Mutating a minibinder against a bacterial RimI-like acetylase

The starting design is an 81-residue minibinder that sits on the N-terminal strand of its target, a bacterial ribosomal protein S18 acetylase RimI-like enzyme.

Target: MNLLKFIIYERIEKKMQIRKFTSNDIPSMRSIWNEIVKEGNAFPQETEFENDEEAFQFFKNQTYTAVAEEKGIILGLYILHPNNIGRCSSIANASYAVLQKHRGKGIGEKLVQDSLRQGTLQGFHILQFNAVVKSNIGAIHLYQKLGFKTLGEIPKCYRQKDGTFENLLLFFHEL

Starting binder: MSGGILQLPLAPDLPADINLSPVDFDDPEGAYRAEALDERTGDTWHATLRRKGDIWTIVIWREGSTERHVFRRTNAEMRAA

Predicted starting complex, target first:
């Protein structure tokens, strides 16, 4: 009788990749984003996405939105958008979200590196951060490692969950 | 050659052999793609082999079909093939 002789032609690599988001990613992206909002120590946002459609509209309306994905699992994300309007629209801003359980694995570094690459591809001249909480030592160390330079510090402008205020650092990177 | 042949009863008169020589049995999360040509019909058949823990899941399908043939084997069974 007939016999199917299968030949293995590819080993599926377990390599984390950064790629543009798709609509299938939205439930995971919403969950990751909402967890960071709930932590209340990095994002300025206080309100979580209530449903997947709200999240989809938010992520779709950015200049670029990407995910870190490994073996079909979304580990983190970033958004990229103009920092300001009009004559200042060549300055980009970005936000990065990595679940606490996935931190320390280089995911944040790869997201920031990809956003620098995408910043150039999307036509921006500068990537600027306006709201780096000073107590976020990990993020500050990462940005300095990747060549971001400090623009300055704004005293006591970030309201923490406990009602106390923390300083924000401003960084920029040329593209 | 040290690789074995995994024999699967895909259908009563259509057995499937998979040459496992490329497989790394020490990788706890190994994953592979395979193909076969049915020389009688000209159909292409696809397979994936994916390990999670001690268990390999092998999925086989004919190109264009929604039907999936699923087999499970322990790593020891795969290694012994």
């Amino acid at each position: 009788m007939n016999l199917l002789k299968f030949i293995i032609y590819e080993r599926i690599e377990k390599k984390m990749q950064i790629r543009k988001f798709t609509s299938n990613d939205i439930p995971s992206m919403r969950s990751i984003w909402n967890e960071i909002v709930k932590e209340g120590n990095a994002f300025p946002q206080e309100t979580e996405f209530e449903n997947d459609e709200e999240a989809f509209q938010f992520f779709k309306n950015q200049t670029y939105t990407a995910v870190a994905e490994e073996k079909g699992i979304i580990l983190g994300l970033y958004i990229l958008h103009p920092n300001n309007i009009g004559r200042c629209s060549s300055i980009a801003n970005a936000s990065y979200a990595v679940l606490q359980k996935h931190r320390g694995k280089g995911i944040g570094e790869k997201l920031v590196q990809d956003s620098l690459r995408q910043g150039t591809l999307q036509g921006f001249h500068i990537l600027q951060f306006n709201a780096v909480v000073k107590s976020n030592i990990g993020a500050i160390h990462l940005y300095q490692k990747l060549g971001f330079k400090t623009l300055g510090e704004i005293p006591k402008c970030y309201r923490q969950k406990d009602g106390t205020f923390e300083n924000l650092l401003l960084f920029f990177h040329e593209l | 050659m040290s690789g074995g042949i995994l024999q699967l009863p895909l259908a009563p008169d259509l057995p499937a052999d998979i040459n496992l020589s490329p497989v790394d049995f020490d990788d706890p999360e190994g994953a592979y793609r395979a193909e076969a040509l049915d020389e009688r019909t000209g159909d292409t058949w696809h397979a994936t082999l994916r390990r999670k823990g001690d268990i390999w899941t092998i999925v086989i399908w004919r190109e264009g079909s929604t039907e999936r043939h699923v087999f499970r084997r322990t790593n020891a069974e795969m290694r012994a093939a």

The binder's second and third strands make backbone hydrogen bonds to that target strand. Binder I18, A34, A36, W45, A47 and I60 gather around target F6, while binder D24 and D27 form salt bridges with target R11. The structures here are computed, so every effect on binding is a prediction rather than a measurement. Each mutant is compared with the reference, the best design so far, and all mutations are in the binder.

1. E35M/G64D is expected to be a much stronger binder. M35 keeps the glutamate's backbone bond to target I7 and its contact with target Y9, an aromatic neighbour that may suit methionine better. G64 has no steady contact, whereas D64 lies against target F56 and forms a salt bridge with target K60. Binder R33 and R50 also pair with target E69, though R33 nears the like-charged target R19. The credit can't be divided, and this pair becomes the reference.

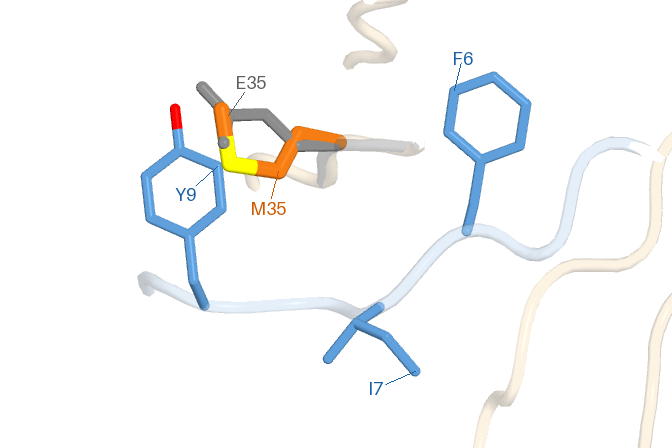
E35M near target F6, I7 and Y9, with the old binder overlaid on the new pose (old side chain gray, new orange, target blue). These views use one predicted model apiece and draw its polar contacts as dashes; some don't hold up in repeat predictions, and the text doesn't count them.

2. L14R/D17N is expected to hurt. R14 keeps the leucine's contacts with target N2 and L4 and adds a hydrogen bond to the N2 backbone. N17 pairs with the target strand just as aspartate does. Binder R40 replaces D38 in bonding to target N2, but these small shifts don't explain the loss.

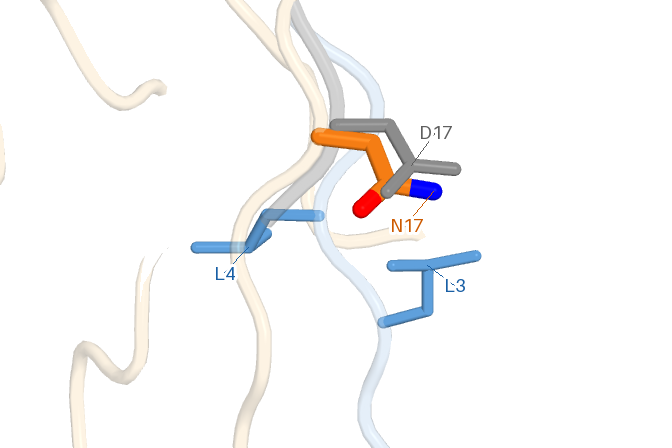
D17N beside target L3 and L4.

3. P15Q/R68A is predicted to be harmful. Glutamine has the backbone NH that proline lacks, and Q15 adds a backbone bond to target N2. However, A68 gives up the arginine's hydrogen bond and close contact with target N24, and binder D64 leaves target F56. Losing hold of these target helices may outweigh the added strand pairing.

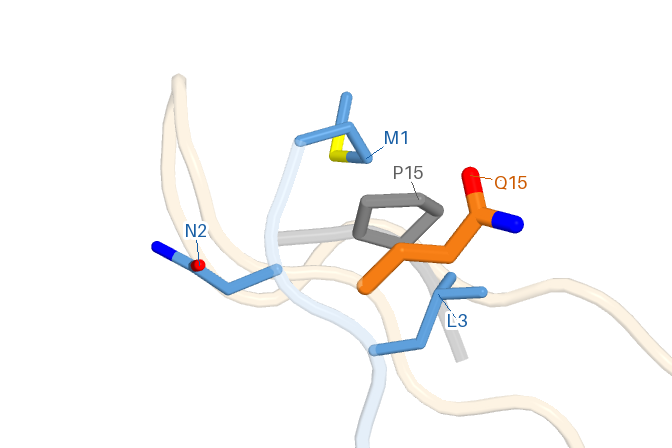
P15Q with target M1, N2 and L3.

4. P15A/D64Y is a predicted loss. A15 also gains the backbone bond to target N2, but drops the proline's contact with target L3. Y64 still touches target F56 but cannot form the salt bridge to target K60, and binder R50 loses its bridge to target E69. Either mutation could be responsible.

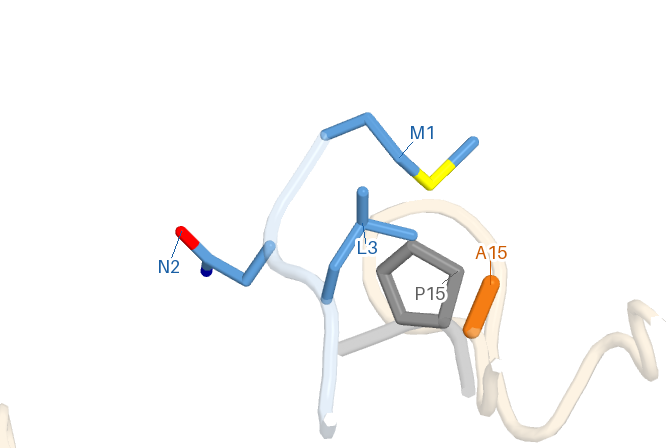
P15A with target M1, N2 and L3.

5. P15Q/T66L is expected to enhance affinity greatly. Q15 adds contact with target M1 and a backbone bond to target N2, which binder D13 now bonds to as well. T66 touches target I26 and F56; leucine keeps these and reaches target D52 and E53, plausibly covering this partly hydrophobic patch better. Neither mutation is tested alone, and both carry forward into the new reference.

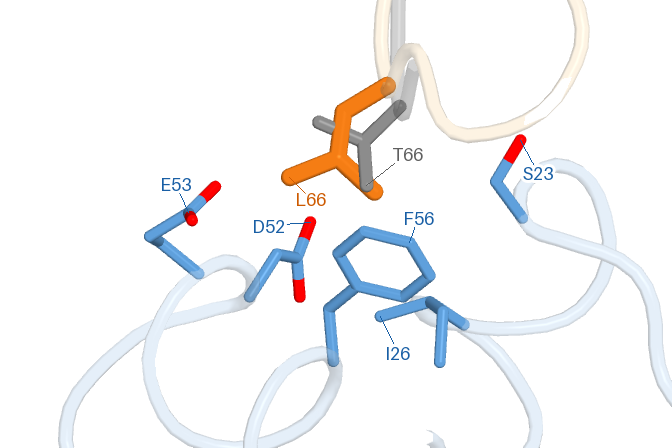
T66L among target S23, I26, D52, E53 and F56.

6. L14R/D17N, now on the updated reference, is predicted to be harmless. R14 stays against target L4 but loses the leucine's contact with target N2, while N17 preserves the strand pairing. The same pair is unfavorable in mutant 2, so its effect seems to depend on the background. The reference stays.

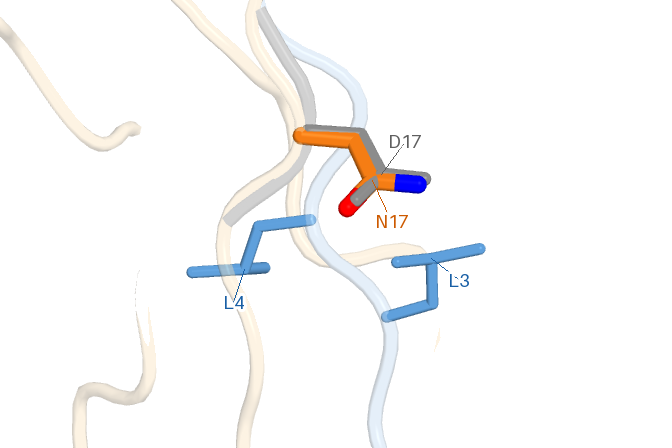
D17N next to target L3 and L4.

7. D17N/V59T is expected to leave affinity about the same. N17 retains the backbone bonds to target L4 and F6, which need no particular side-chain charge. Binder position 59 only grazes target N24, whether valine or threonine.

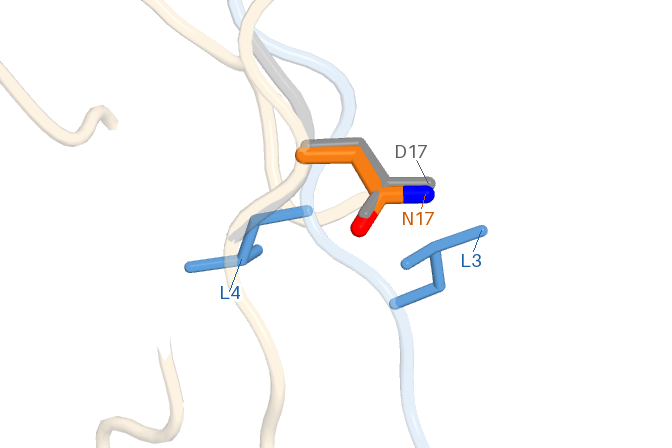
D17N alongside target L3 and L4.

8. D17N/N19D is predicted to be neutral. The negative charge moves along the binder strand, with N17 still bonded to target L4 and F6, and D19 to target F6. These are main-chain bonds, which probably explains the tolerance.

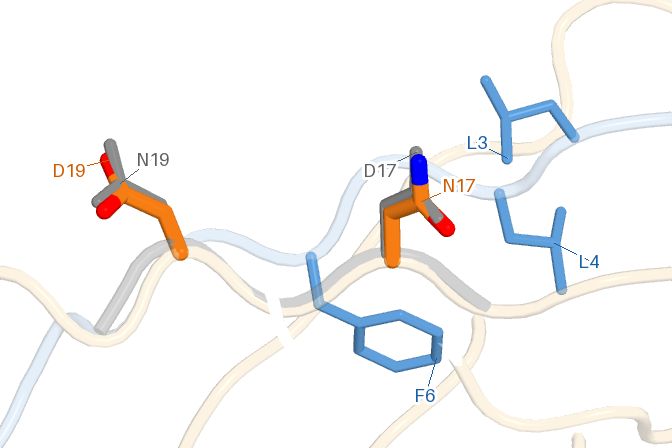
D17N and N19D along target L3, L4 and F6.

9. Q15M/R40E brings no predicted gain or loss. M15 keeps the backbone bonds to target N2 and L4 but lets go of target M1, and E40 has only a trace of the arginine's contact with target N2. Those peripheral contacts appear dispensable.

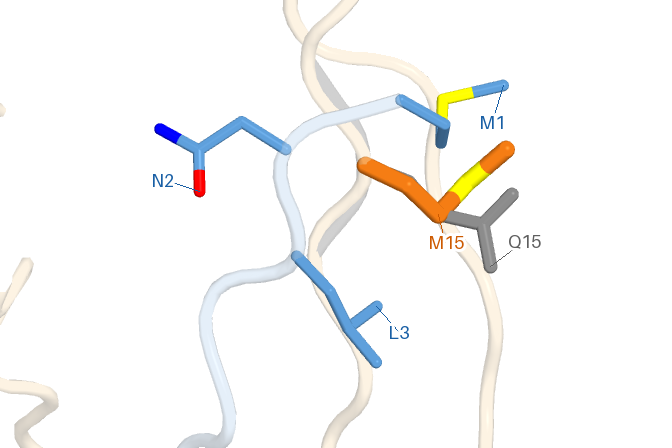
Q15M with target M1, N2 and L3.

10. E29Y/D38F is expected to hurt badly. In the reference, E29 rests against target K14 and D38 against target L4. The mutant can't be placed reliably on the target, so there are no new contacts to interpret. Trading acids for bulky aromatics might disturb the fit or the binder's fold, but that is a guess.

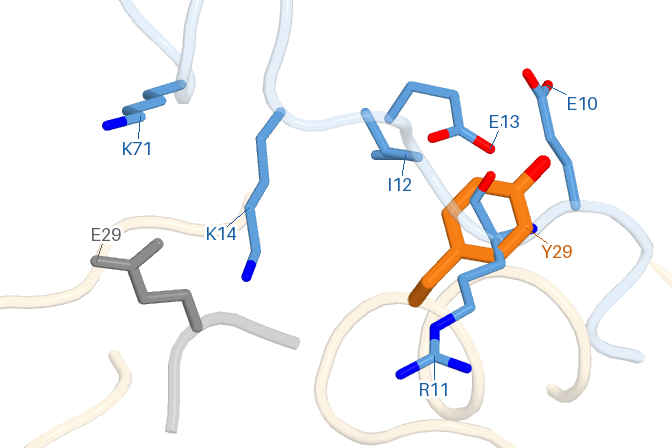
E29Y, overlaid on the reference pose, near target E10, R11, I12, E13, K14 and K71.

11. D13H/L14Y is predicted to make little difference. H13 keeps the backbone pairing with target N2 while losing another hydrogen bond to it, and Y14 covers target N2 and L4 as leucine does. Binder E29 gains a salt bridge to target K71 without evident benefit, so the reference is unchanged.

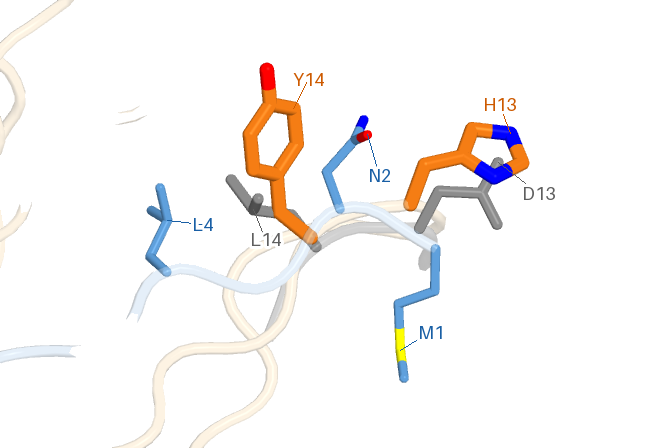
D13H and L14Y near target M1, N2 and L4.

12. W61R/D64N is expected to be a far weaker binder. Tryptophan lies across target T22 and N24, but arginine keeps only N24. Uncharged N64 loses both the salt bridge to target K60 and the contact with target F56. Binder L66 also leaves target I26, and binder R68 loses its hydrogen bond to target N24, suggesting that this whole part of the interface loosens.

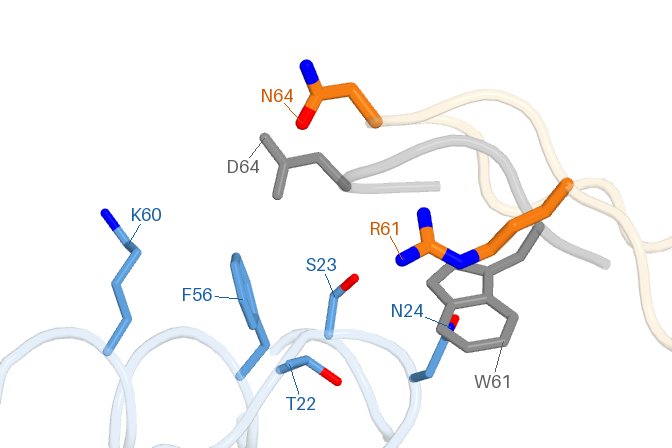
W61R and D64N with target T22, S23, N24, F56 and K60.

13. A34G/A36G is expected to reduce affinity. A34 fits against target F6 and I8, and A36 against target L4 and F6, while the glycines only skim the strand. Removing the methyl groups probably leaves gaps, and glycine also tends to destabilize strands. Binder D24 loses its salt bridge to target R11 too.

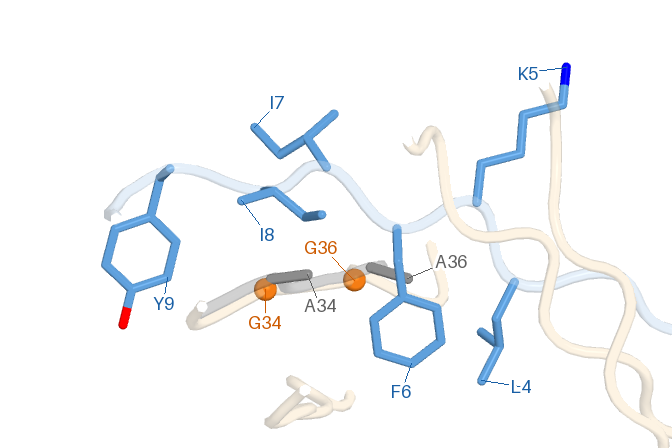
A34G and A36G opposite the target strand from L4 to Y9.

14. Q15E/L66F is a large predicted loss. E15 keeps its backbone bonds but loses target M1, as the harmless M15 mutant does. F66 retains target D52 and E53 but loses the leucine's contacts with target I26 and F56, and the salt bridge from binder D64 to target K60 breaks. The ring may fit poorly here, though the new charge at 15 could contribute.

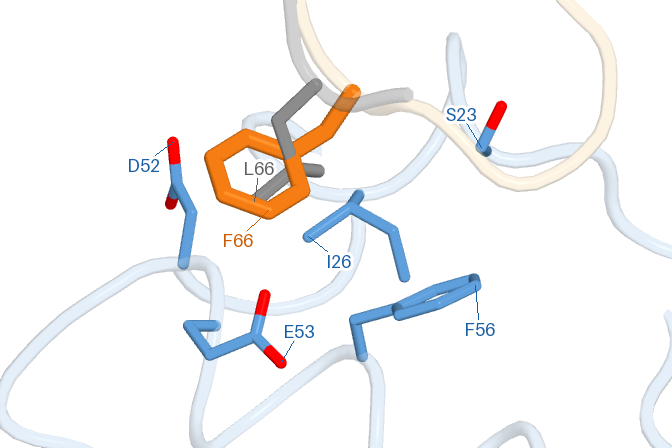
L66F among target S23, I26, D52, E53 and F56.

15. D13N/A16L is predicted to be harmful. N13 loses the aspartate's hydrogen bonds to target N2, and binder L14 and Q15 also pull away from that residue. L16 touches target F6 as alanine does. The end of the pairing seems to fray, perhaps because leucine crowds it, since histidine at 13 is tolerated in mutant 11.

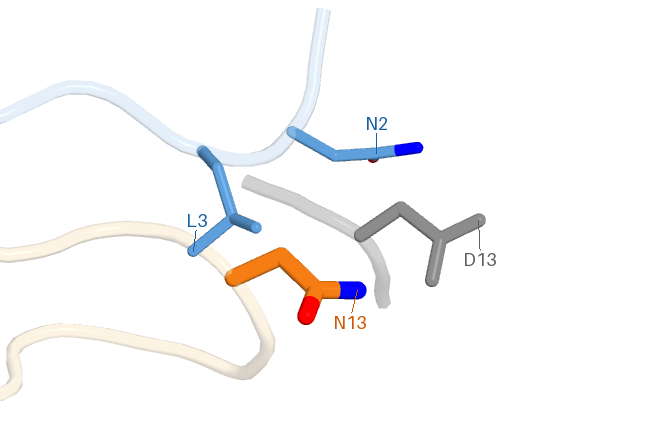
D13N near target N2 and L3, with the old binder overlaid on the new pose.

16. Y32A/L66F is expected to reduce affinity sharply. A32 keeps target I8 but loses the tyrosine's contact with target R11, and binder D27 loses its salt bridge to that arginine. This time F66 keeps all the leucine's neighbours and adds target S23, so missing contacts at 66 can't explain this result. Both L66F mutants fare badly, but each carries another mutation.

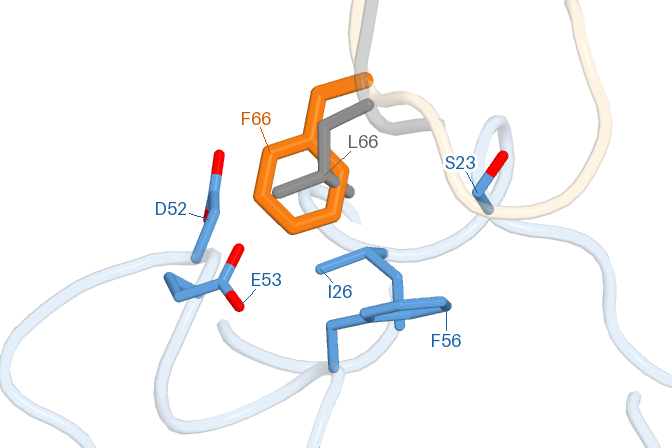
L66F with target S23, I26, D52, E53 and F56.

17. D27E/H46Y is expected to bind about as well as the reference. The longer E27 preserves the salt bridges to target R11 and K14, suggesting that charge matters more than length here. Y46, like the histidine, only brushes the target strand.

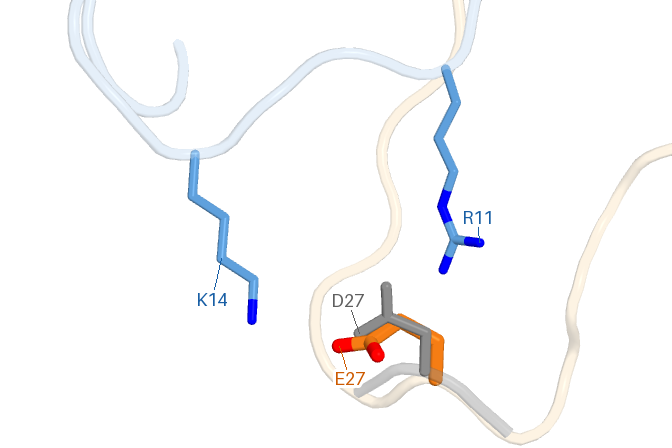
D27E facing target R11 and K14.

The best design overall is mutant 5, carrying P15Q/E35M/G64D/T66L. It has a confidently modelled interface and is predicted to bind far more strongly than the start.

Final binder: MSGGILQLPLAPDLQADINLSPVDFDDPEGAYRAMALDERTGDTWHATLRRKGDIWTIVIWREDSLERHVFRRTNAEMRAA

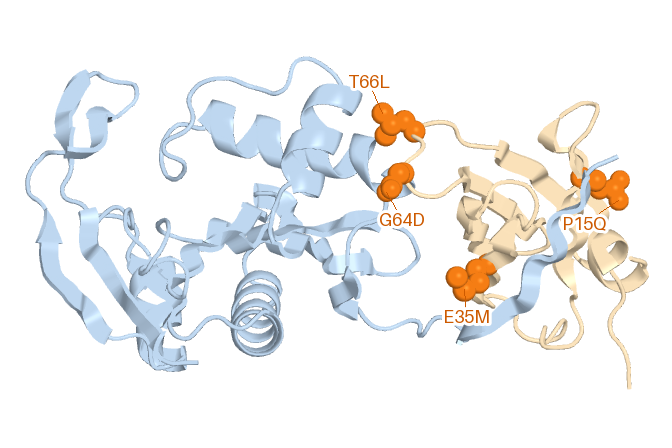
The final complex, with the target pale blue, the binder pale orange and the side chains changed from the start as orange spheres.

The predictions favor a binder that pairs with the target's N-terminal strand from N2 to I12 and surrounds target L4, F6 and I8 with hydrophobic side chains. On the binder, that means keeping the alanines at 16, 34 and 36, with methionine at 35 against target Y9. Glutamine or methionine at 15 extends the backbone pairing, while 17 and 19 accept aspartate or asparagine. The favored designs meet target R11 and K14 with an acid at binder 27, and keep binder Y32 beside R11.

They also favor a hold on the target's helices: binder W61 and R68 at target N24, an aspartate at 64 for target K60, and leucine at 66 over target I26 and F56. The changes to be wary of are glycine at 34 and 36, aromatics at 29, 38 or 66, and loss of the charge at 64 or the large side chains at 32, 61 and 68. All mutations come in pairs, so the role of any single position remains an inference.